A binder for the putative GcrA cell cycle regulator of Alphaproteobacteria faced a chemically mixed site. Loops rich in prolines, aliphatic side chains and aromatic rings lay beside charged residues and an acidic stretch of helix, so a nanobody had to cover nonpolar surface while accommodating both signs of charge. All structures and binding effects described here were computed, and none was tested experimentally.

Target sequence: MSWTEERIGKLRELWGQGMSASEIAELLGNVTRNAVIGKAHRLGLSGRPSPIKKKPTRGATILSLTERMCKWPVGDPKHPDFHFCGKPALPGMPYCAEHAALAYQPAKKREEERKFSVA

Starting nanobody: QVQLVESGGGLVQAGGSLRLSCAASGYTDSIDIMGWFRQAPGKEREGVAAMYLASDATLYADSVKGRFTISRDKGKNTVYLQMDSLKPEDTATYYCAALRRIRYYEVLFHWGQGTQVTVSS

Folding the sequences together gives this model.
Amino acid sequence: MSWTEERIGKLRELWGQGMSASEIAELLGNVTRNAVIGKAHRLGLSGRPSPIKKKPTRGATILSLTERMCKWPVGDPKHPDFHFCGKPALPGMPYCAEHAALAYQPAKKREEERKFSVA
Amino acid sequence: QVQLVESGGGLVQAGGSLRLSCAASGYTDSIDIMGWFRQAPGKEREGVAAMYLASDATLYADSVKGRFTISRDKGKNTVYLQMDSLKPEDTATYYCAALRRIRYYEVLFHWGQGTQVTVSS
Repeated sequence: MSWTEERIGKLRELWGQGMSASEIAELLGNVTRNAVIGKAHRLGLSGRPSPIKKKPTRGATILSLTERMCKWPVGDPKHPDFHFCGKPALPGMPYCAEHAALAYQPAKKREEERKFSVA
Repeated sequence: QVQLVESGGGLVQAGGSLRLSCAASGYTDSIDIMGWFRQAPGKEREGVAAMYLASDATLYADSVKGRFTISRDKGKNTVYLQMDSLKPEDTATYYCAALRRIRYYEVLFHWGQGTQVTVSS
């Protein structure tokens, strides 16, 4: 459960986008929801910069998404604030470089994430 | 697996109306969003309207706001697109789409086969 500078940077970004601590924990891997909350508090993020209503300027709605855009989901698709990353996708891939690296994690990291999410 | 069946397309004169239907079957309890896209010859597919099934919130492309209305039947996984004040530029193949979240970082789109809408002047 090491908090590298890279993982801290991802935490700040995802937290700023309004992603839940549970979703952040699943995406980062090898960390619990409570560990994410605790780390966010130590980083001074616990008060969340409101308003959560603001969307990233580069995001795409379900209607504006094209084949060439990154299809990484942001938020809960049951909620109207749901959108996609929308940055240019890598050729032949559904994601931009940053999200492709996250989406194509080794199978063992996915197994560890599953263990953390279930008692 | 989700299957989508569109109906209601056809030929209509400018200023007229059509109502498209899309019936979903399969893993329908897991569908988060249903909507309509269209593609005219030589153009990219574009979004027209969408509905968030949990909240009934709707989203429309600017080009159809005030003319098109997306709706659904409660208790059925069928969505409709009421298209009023149709213009020749609305001519396209209209596709029903359904979006399901399958993992926290992954969503899956399902597409119908499409129904042709032709608006003559």

Numbering ran sequentially along each chain rather than by an antibody scheme. Every edit was to the binder, and each mutant was compared with the template, the best design up to that point.

## Mutant 1

Asparagine was put in place of Ser55 in CDR2, which grazed target Lys78 and Pro80, and glycine in place of Tyr105 in CDR3, which lay against target Trp72 and Ala103. These edits weakened predicted affinity. No reliable binding geometry emerged; stripping away the side chain at 105 plausibly left nonpolar surface uncovered.

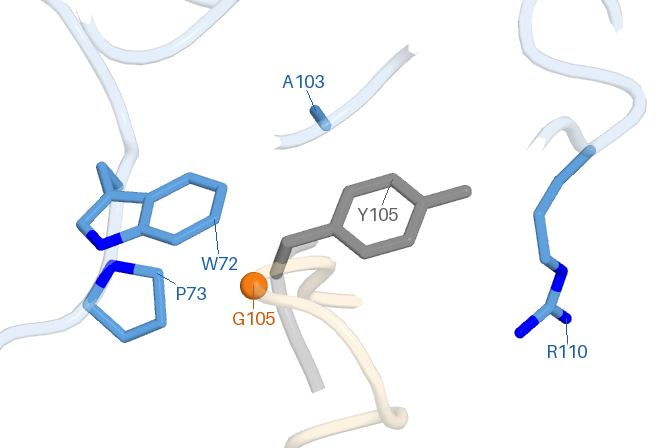
Glycine in place of Tyr105 near target Trp72 and Ala103, with the old side chain gray, the new residue orange and the target's residues blue. Only one of the repeated predictions is pictured each time, with dashes for its possible hydrogen bonds; the text goes by what most predictions agree on, which may be fewer bonds.

## Mutant 2

This mutant carried tyrosine in place of Asp29, asparagine in place of Asp32, serine in place of Arg103 and phenylalanine in place of Val107. Asp32 (CDR1) had touched target Pro77 and formed a salt bridge with Lys78, Val107 (CDR3) had met target Pro73 and Phe84, and the others had no lasting partner. With these edits introduced, predicted affinity fell. The complex could not be modeled confidently, leaving lost charge at 32 and crowding at 107 as possibilities only.

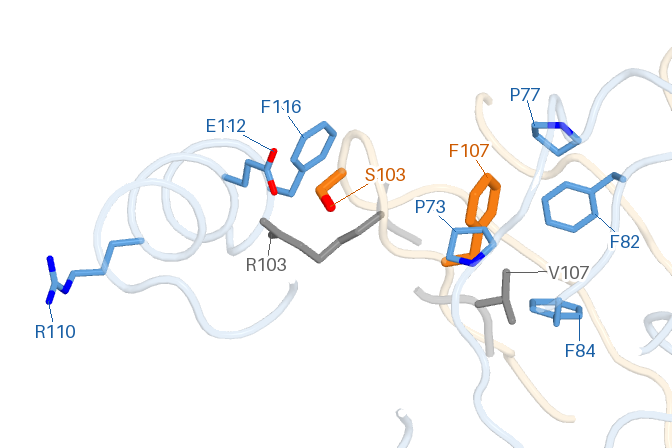
Phenylalanine in place of Val107 and serine in place of Arg103, with target Pro73, Phe84 and Arg110.

## Mutant 3

Valine stood in place of Ile33 (CDR1), which touched target Ile62 and Phe82, and methionine in place of Leu59 (CDR2), which touched target Leu63. Modeled binding remained comparable, and the template was kept. Met59 still met Leu63, while Val33 retained only Ile62, suggesting some tolerance for similar nonpolar side chains.

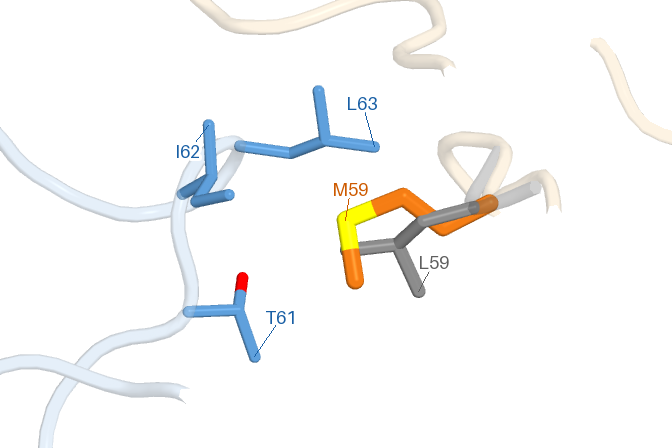
Methionine in place of Leu59 beside target Thr61, Ile62 and Leu63.

## Mutant 4

Valine in place of Ile33 recurred, now with valine in place of Tyr105, the neighbor of target Trp72 and Ala103. The pair weakened predicted affinity. Val105 touched Trp72 and Pro73 but no longer Ala103. Since Val33 had just been tolerated, the short reach of Val105 was the likelier cause.

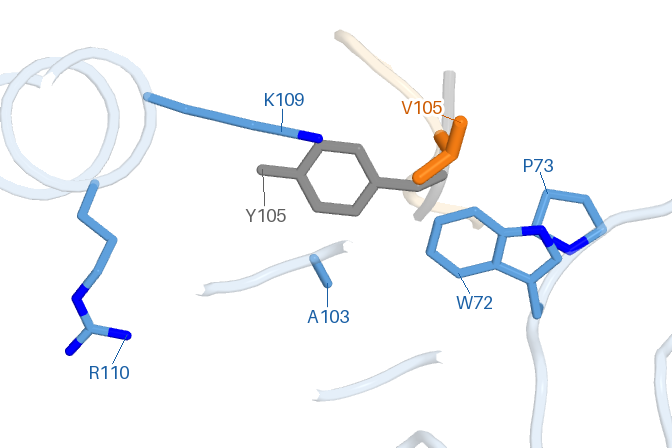
Valine in place of Tyr105 near target Trp72, Pro73 and Ala103.

## Mutant 5

In CDR3, tyrosine was put in place of Leu99, which contacted target Ile62 and Phe84, and glycine in place of Val107, which contacted target Pro73 and Phe84. Computed affinity held steady, so the template stayed. Tyr99 additionally reached target Phe82, perhaps offsetting the contacts that Gly107 gave up.

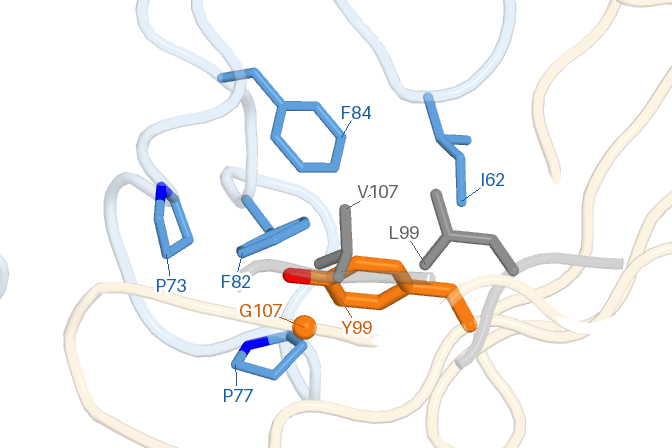
Tyrosine in place of Leu99 and glycine in place of Val107, with target Ile62, Pro73, Phe82 and Phe84.

## Mutant 6

The edits were phenylalanine in place of Tyr52, isoleucine in place of both Leu99 and Tyr105, and tyrosine in place of Phe109. Tyr52 (CDR2) had rested on target His79 and Pro80, and Phe109 (CDR3) on target Ile62, Leu65 and Phe84; Leu99 and Tyr105 sat as described above. Predicted binding improved, and this mutant became the template.

Phe52 added target Pro77, whereas Ile99 kept only Ile62. Ile105 retained Trp72 and Ala103, touched target Tyr95 and hydrogen-bonded to it through the backbone. Tyr109 hydrogen-bonded to the backbone of Ile62 while still covering Leu65 and Phe84. Polar anchors amid nonpolar contacts may have helped, but no edit could be credited alone.

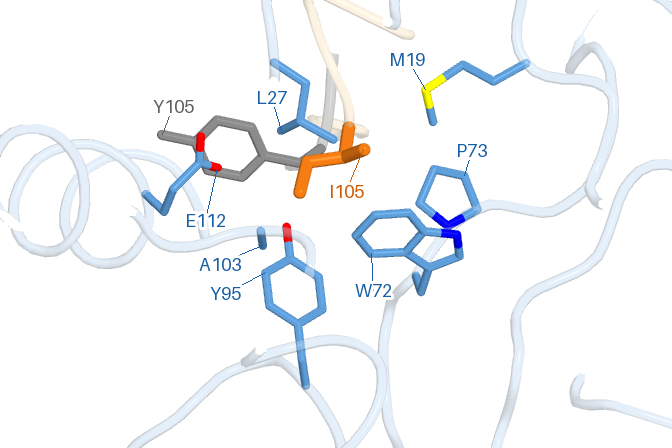
Isoleucine in place of Tyr105 among target Trp72, Tyr95 and Ala103.

## Mutant 7

Serine was put in place of Asp29, asparagine in place of Asp32, proline in place of Tyr104 and tyrosine in place of Ile105. Asp29 had been free, Asp32 paired with target Lys78, Tyr104 (CDR3) against target Glu26, and Ile105 against target Trp72, Tyr95 and Ala103. The combination weakened predicted affinity. Tyr105 preserved those contacts, but neutral Asn32 lost the salt bridge and Pro104 merely brushed target Pro73, making these the likelier liabilities.

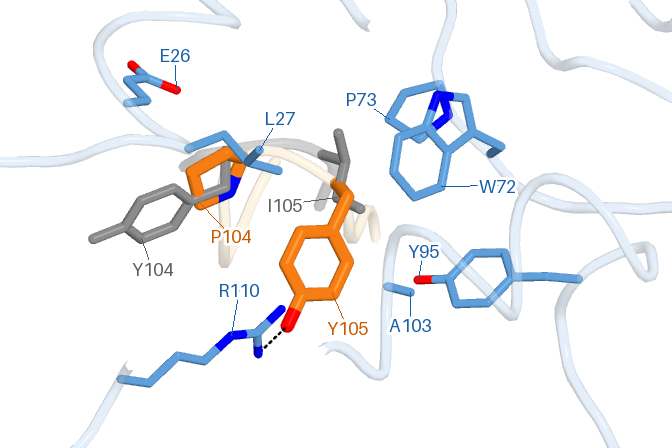
Tyrosine in place of Ile105 and proline in place of Tyr104, with target Glu26, Trp72 and Tyr95.

## Mutant 8

Alanine stood in place of Ile33, which touched target Ile62, and isoleucine in place of Tyr104, which touched target Glu26. With these edits introduced, computed affinity rose, and both passed into the template. Ile104 lay against target Glu23 as well as Glu26, presumably along their methylene groups. Ala33 scarcely reached Ile62, but binder Phe52 now met it, so the smaller residue may have let the loops settle closer.

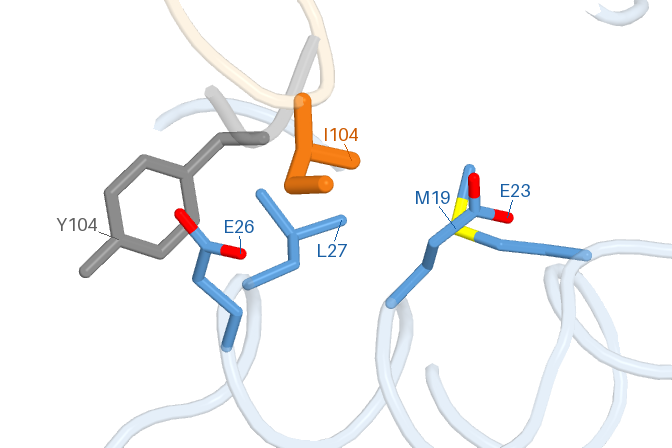
Isoleucine in place of Tyr104 beside target Met19, Glu23, Glu26 and Leu27.

## Mutant 9

CDR3 received phenylalanine in place of Arg101, which touched target Pro77 and formed a salt bridge with Glu23, and methionine in place of Ile104, which met target Glu23 and Glu26. Modeled binding deteriorated sharply. Phe101 lay against target Ile62, Phe82 and Phe84, Met104 left the helix, and binder Asp32 lost Pro77 and Lys78. The new nonpolar contacts apparently could not repay the lost charge pairs and helix contacts.

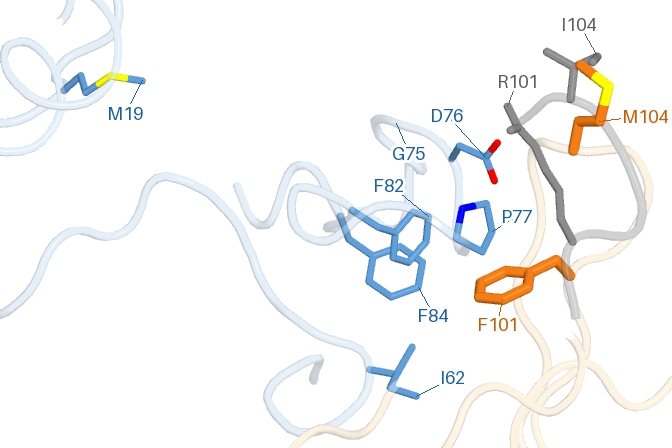
Methionine in place of Ile104 and phenylalanine in place of Arg101, with target Met19, Pro77, Phe82 and Phe84.

## Mutant 10

The mutant had isoleucine in place of Ala33, tyrosine in place of both Ile104 and Ile105, and proline in place of Tyr109. Ala33 had grazed target Ile62, the isoleucines had spanned the target's acidic helix and Trp72 patch, and Tyr109 had held target Ile62, Leu65 and Phe84. These edits greatly weakened predicted affinity. Pro109 touched target Leu65 and Lys71 but lost Phe84 and the hydrogen bond, Tyr104 lost Glu23, and Tyr105 lost Ala103. These losses probably outweighed a new hydrogen bond from Tyr105 to the backbone of target Leu27.

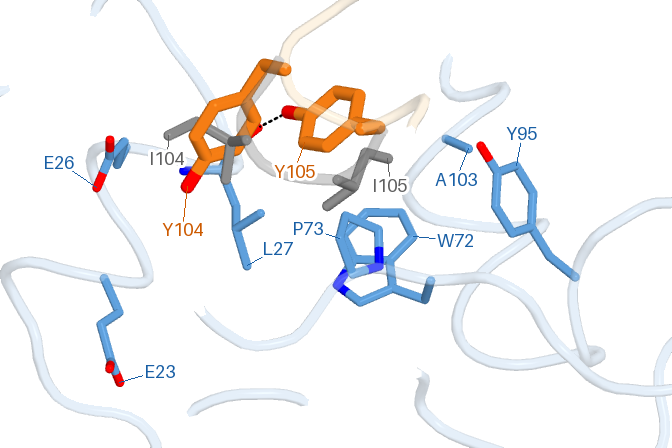
Tyrosine in place of Ile105 and Ile104, near target Glu23, Glu26, Leu27 and Trp72.

## Mutant 11

Histidine was put in place of Phe52, which contacted target Ile62, Pro77, His79 and Pro80, and tyrosine in place of Glu106 (CDR3), which skimmed target Pro73 and Tyr95. Predicted affinity fell steeply. No dependable complex was obtained, though a smaller, more polar ring might have suited the proline-rich surface poorly.

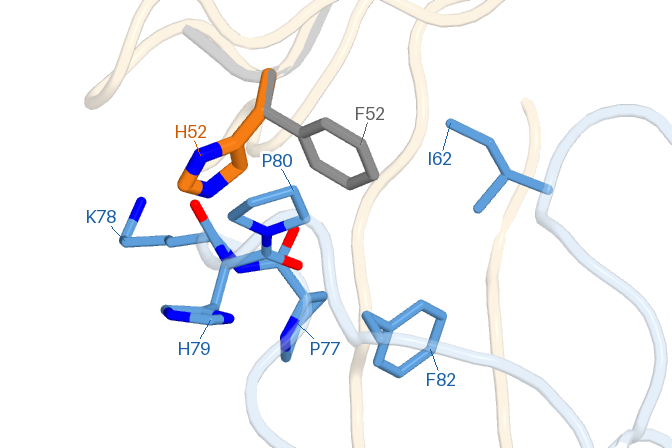
Histidine in place of Phe52, laid onto the template's pose, near target Pro77, His79 and Pro80.

## Mutant 12

The edits were tyrosine in place of Phe52, glutamine in place of Ala54, proline in place of Ser55 and aspartate in place of Tyr109. The CDR2 residues had bordered the target loop around Lys78, and Tyr109 had covered target Ile62, Leu65 and Phe84. Computed binding deteriorated greatly. The binder's placement was uncertain; a carboxylate facing nonpolar residues at 109 was one plausible cost.

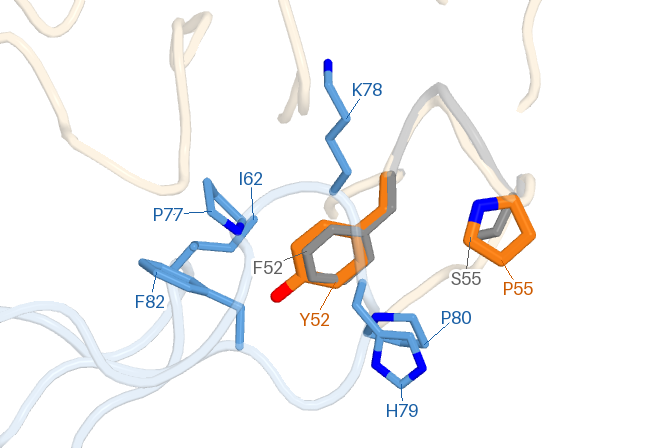
Tyrosine in place of Phe52 and proline in place of Ser55, laid onto the template's pose, near target Lys78 and Pro80.

## Mutant 13

Tyrosine in place of Phe52 and Ile105, and phenylalanine in place of Tyr109, restored starting residues at the contacts described above. They came with phenylalanine in place of Val107, which touched target Pro73, Phe82 and Phe84. The set greatly weakened predicted affinity. No trustworthy pose resulted. As in mutant 2, a ring at 107 may have been too large, although the reversions could also have contributed.

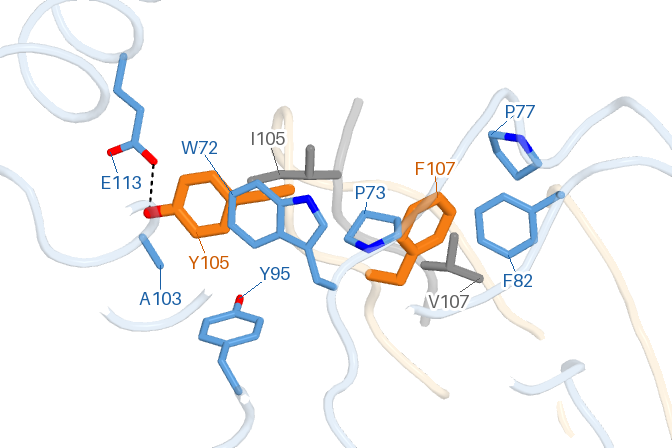
Tyrosine in place of Ile105 and phenylalanine in place of Val107, with target Trp72, Pro73 and Phe82.

## Mutant 14

Glycine stood in place of Leu59, which covered target Ile62 and Leu63, and phenylalanine in place of Ile104, which met target Glu23 and Glu26. With both introduced, modeled affinity fell sharply. Lacking a convincing complex, lost nonpolar cover at 59 could not be separated from a poorly fitting ring at 104.

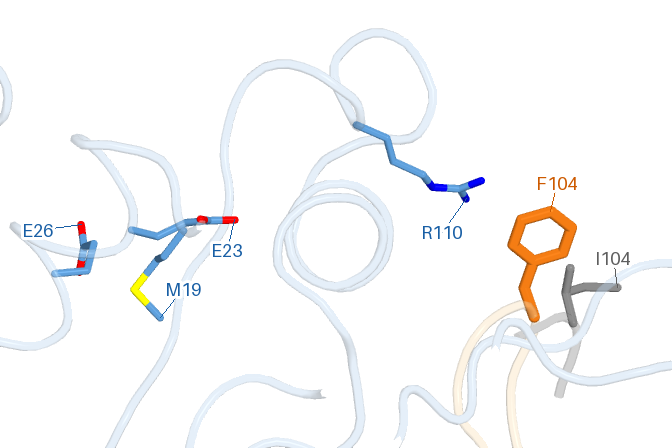
Phenylalanine in place of Ile104 near target Met19, Glu23 and Glu26.

## Mutant 15

Aspartate was put in place of Leu53 (CDR2) and serine in place of Arg103 (CDR3), neither of which had a consistent target contact. Predicted binding improved, and the mutant became the template. Asp53 joined Asp32 in pairing with target Lys78, and binder Ala54 formed a backbone hydrogen bond with that lysine. This enclosure of Lys78 probably outweighed the new proximity of Asp32 to target Asp76. Ser103 made no contact, though an indirect contribution remained possible.

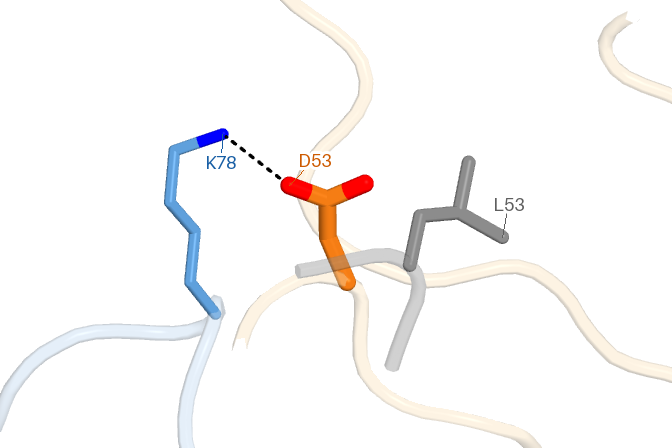
Aspartate in place of Leu53 beside target Lys78.

## Mutant 16

Serine stood in place of Asp29, which grazed target Lys78, and isoleucine in place of Glu106, which grazed target Pro73 and Tyr95. The edits left predicted affinity essentially as it was and were not retained. Ser29 had no partner and Ile106 remained marginal, as would suit peripheral positions.

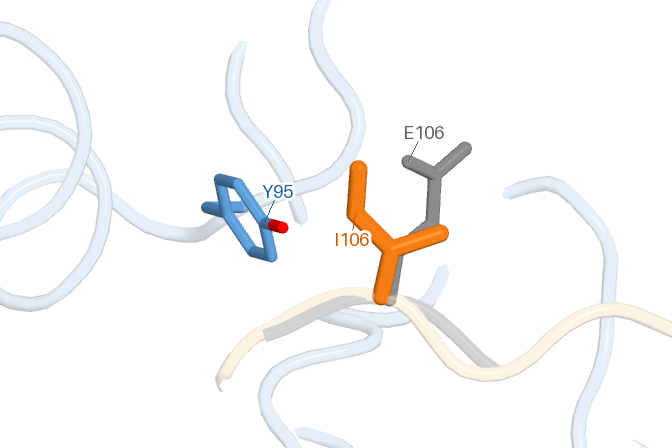
Isoleucine in place of Glu106 near target Tyr95.

## Mutant 17

CDR1 received tryptophan in place of Asp32, which touched target Pro77 and paired with Lys78, and proline in place of Ala33, which brushed target Ile62 and Pro77. Computed affinity fell. Both new residues touched Lys78, and Pro33 also met Pro77, but these contacts apparently did not make up for the salt bridge.

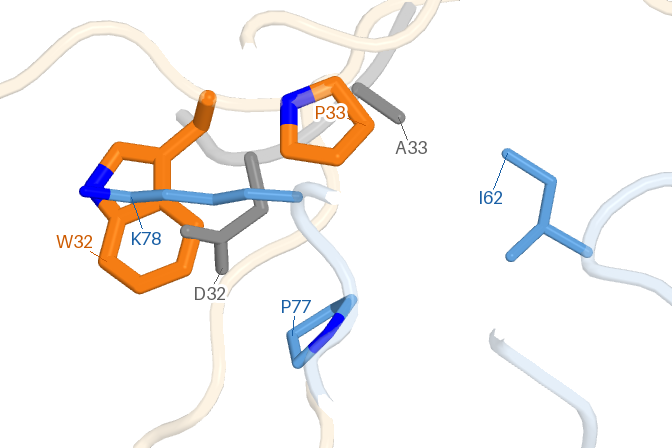
Tryptophan in place of Asp32 and proline in place of Ala33, with target Ile62, Pro77 and Lys78.

## Mutant 18

Tyrosine was put in place of Asp32, the partner of target Lys78, and valine in place of Ile99, which touched target Ile62. Modeled binding deteriorated severely. Tyr32 lay against target Pro77 and Phe82, and Val99 lost contact. Binder Phe52, Asp53 and Ala54 also lost interactions with Lys78, suggesting that the arrangement around this lysine was interdependent.

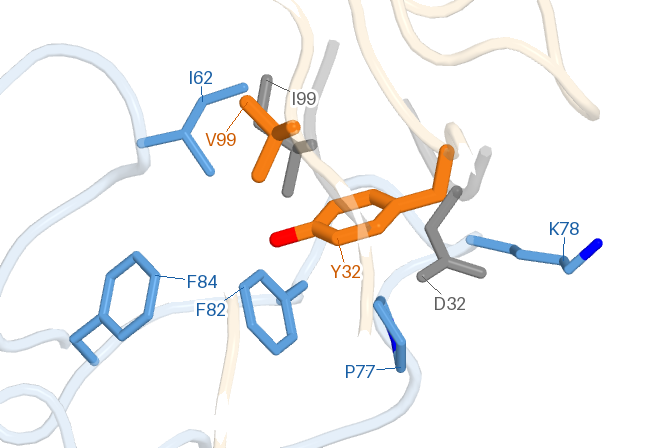
Tyrosine in place of Asp32 and valine in place of Ile99, with target Ile62, Lys78 and Phe82.

## Mutant 19

The edits were glycine in place of Ala54, leucine in place of both Ile99 and Tyr109, and tyrosine in place of Ile105. Ala54 had touched target Lys78 and His79, Ile99 target Ile62, Ile105 the Trp72 patch, and Tyr109 target Ile62, Leu65 and Phe84. Together they greatly weakened predicted affinity. Gly54 kept only its backbone bond, and Leu109 only a nonpolar contact with Ile62. Those losses probably outweighed the wider reach of Leu99 and the exchange of target Tyr95 for Leu27 in the packing of Tyr105.

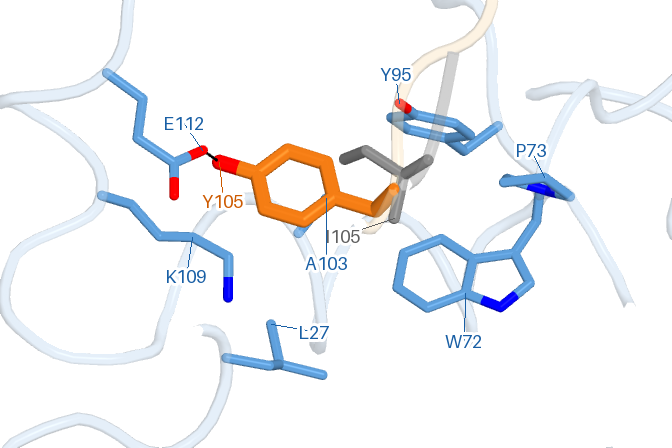
Tyrosine in place of Ile105 among target Leu27, Trp72, Tyr95 and Ala103.

## The design and its site

Mutant 15 was the best design overall, with a confidently modeled interface and far better predicted binding than the start. It accumulated Ala33, Phe52, Asp53, Ile99, Ser103, Ile104, Ile105 and Tyr109.

Final sequence: QVQLVESGGGLVQAGGSLRLSCAASGYTDSIDAMGWFRQAPGKEREGVAAMFDASDATLYADSVKGRFTISRDKGKNTVYLQMDSLKPEDTATYYCAAIRRISIIEVLYHWGQGTQVTVSS

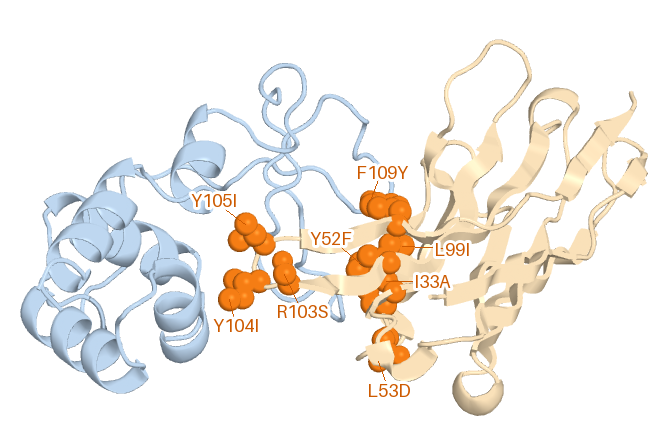
The final complex, with the target pale blue, the binder pale orange and the side chains that differ from the start as orange spheres.

The predictions favored surrounding target Lys78 with aspartates at binder positions 32 and 53 and the backbone of Ala54, with Phe52 against the adjoining His79 and Pro80. The target's Ile62 and Leu63 called for nonpolar cover from binder Phe37, Ala50, Leu59 and Ile99, while Tyr109 combined a ring for target Leu65 and Phe84 with a hydrogen bond to the Ile62 backbone. In CDR3, the models preferred Arg101 near target Gly75 and Pro77, isoleucine at 104 against the acidic helix, isoleucine at 105 against target Trp72, Tyr95 and Ala103, and a compact residue at 107.

Since edits always came in groups, the cautions were inferences. The predictions disfavored removing the charge at 32 or 101, replacing Phe52 or Tyr109 once installed, shortening 105 to valine or glycine, and placing aromatic rings at 104, 105 or 107.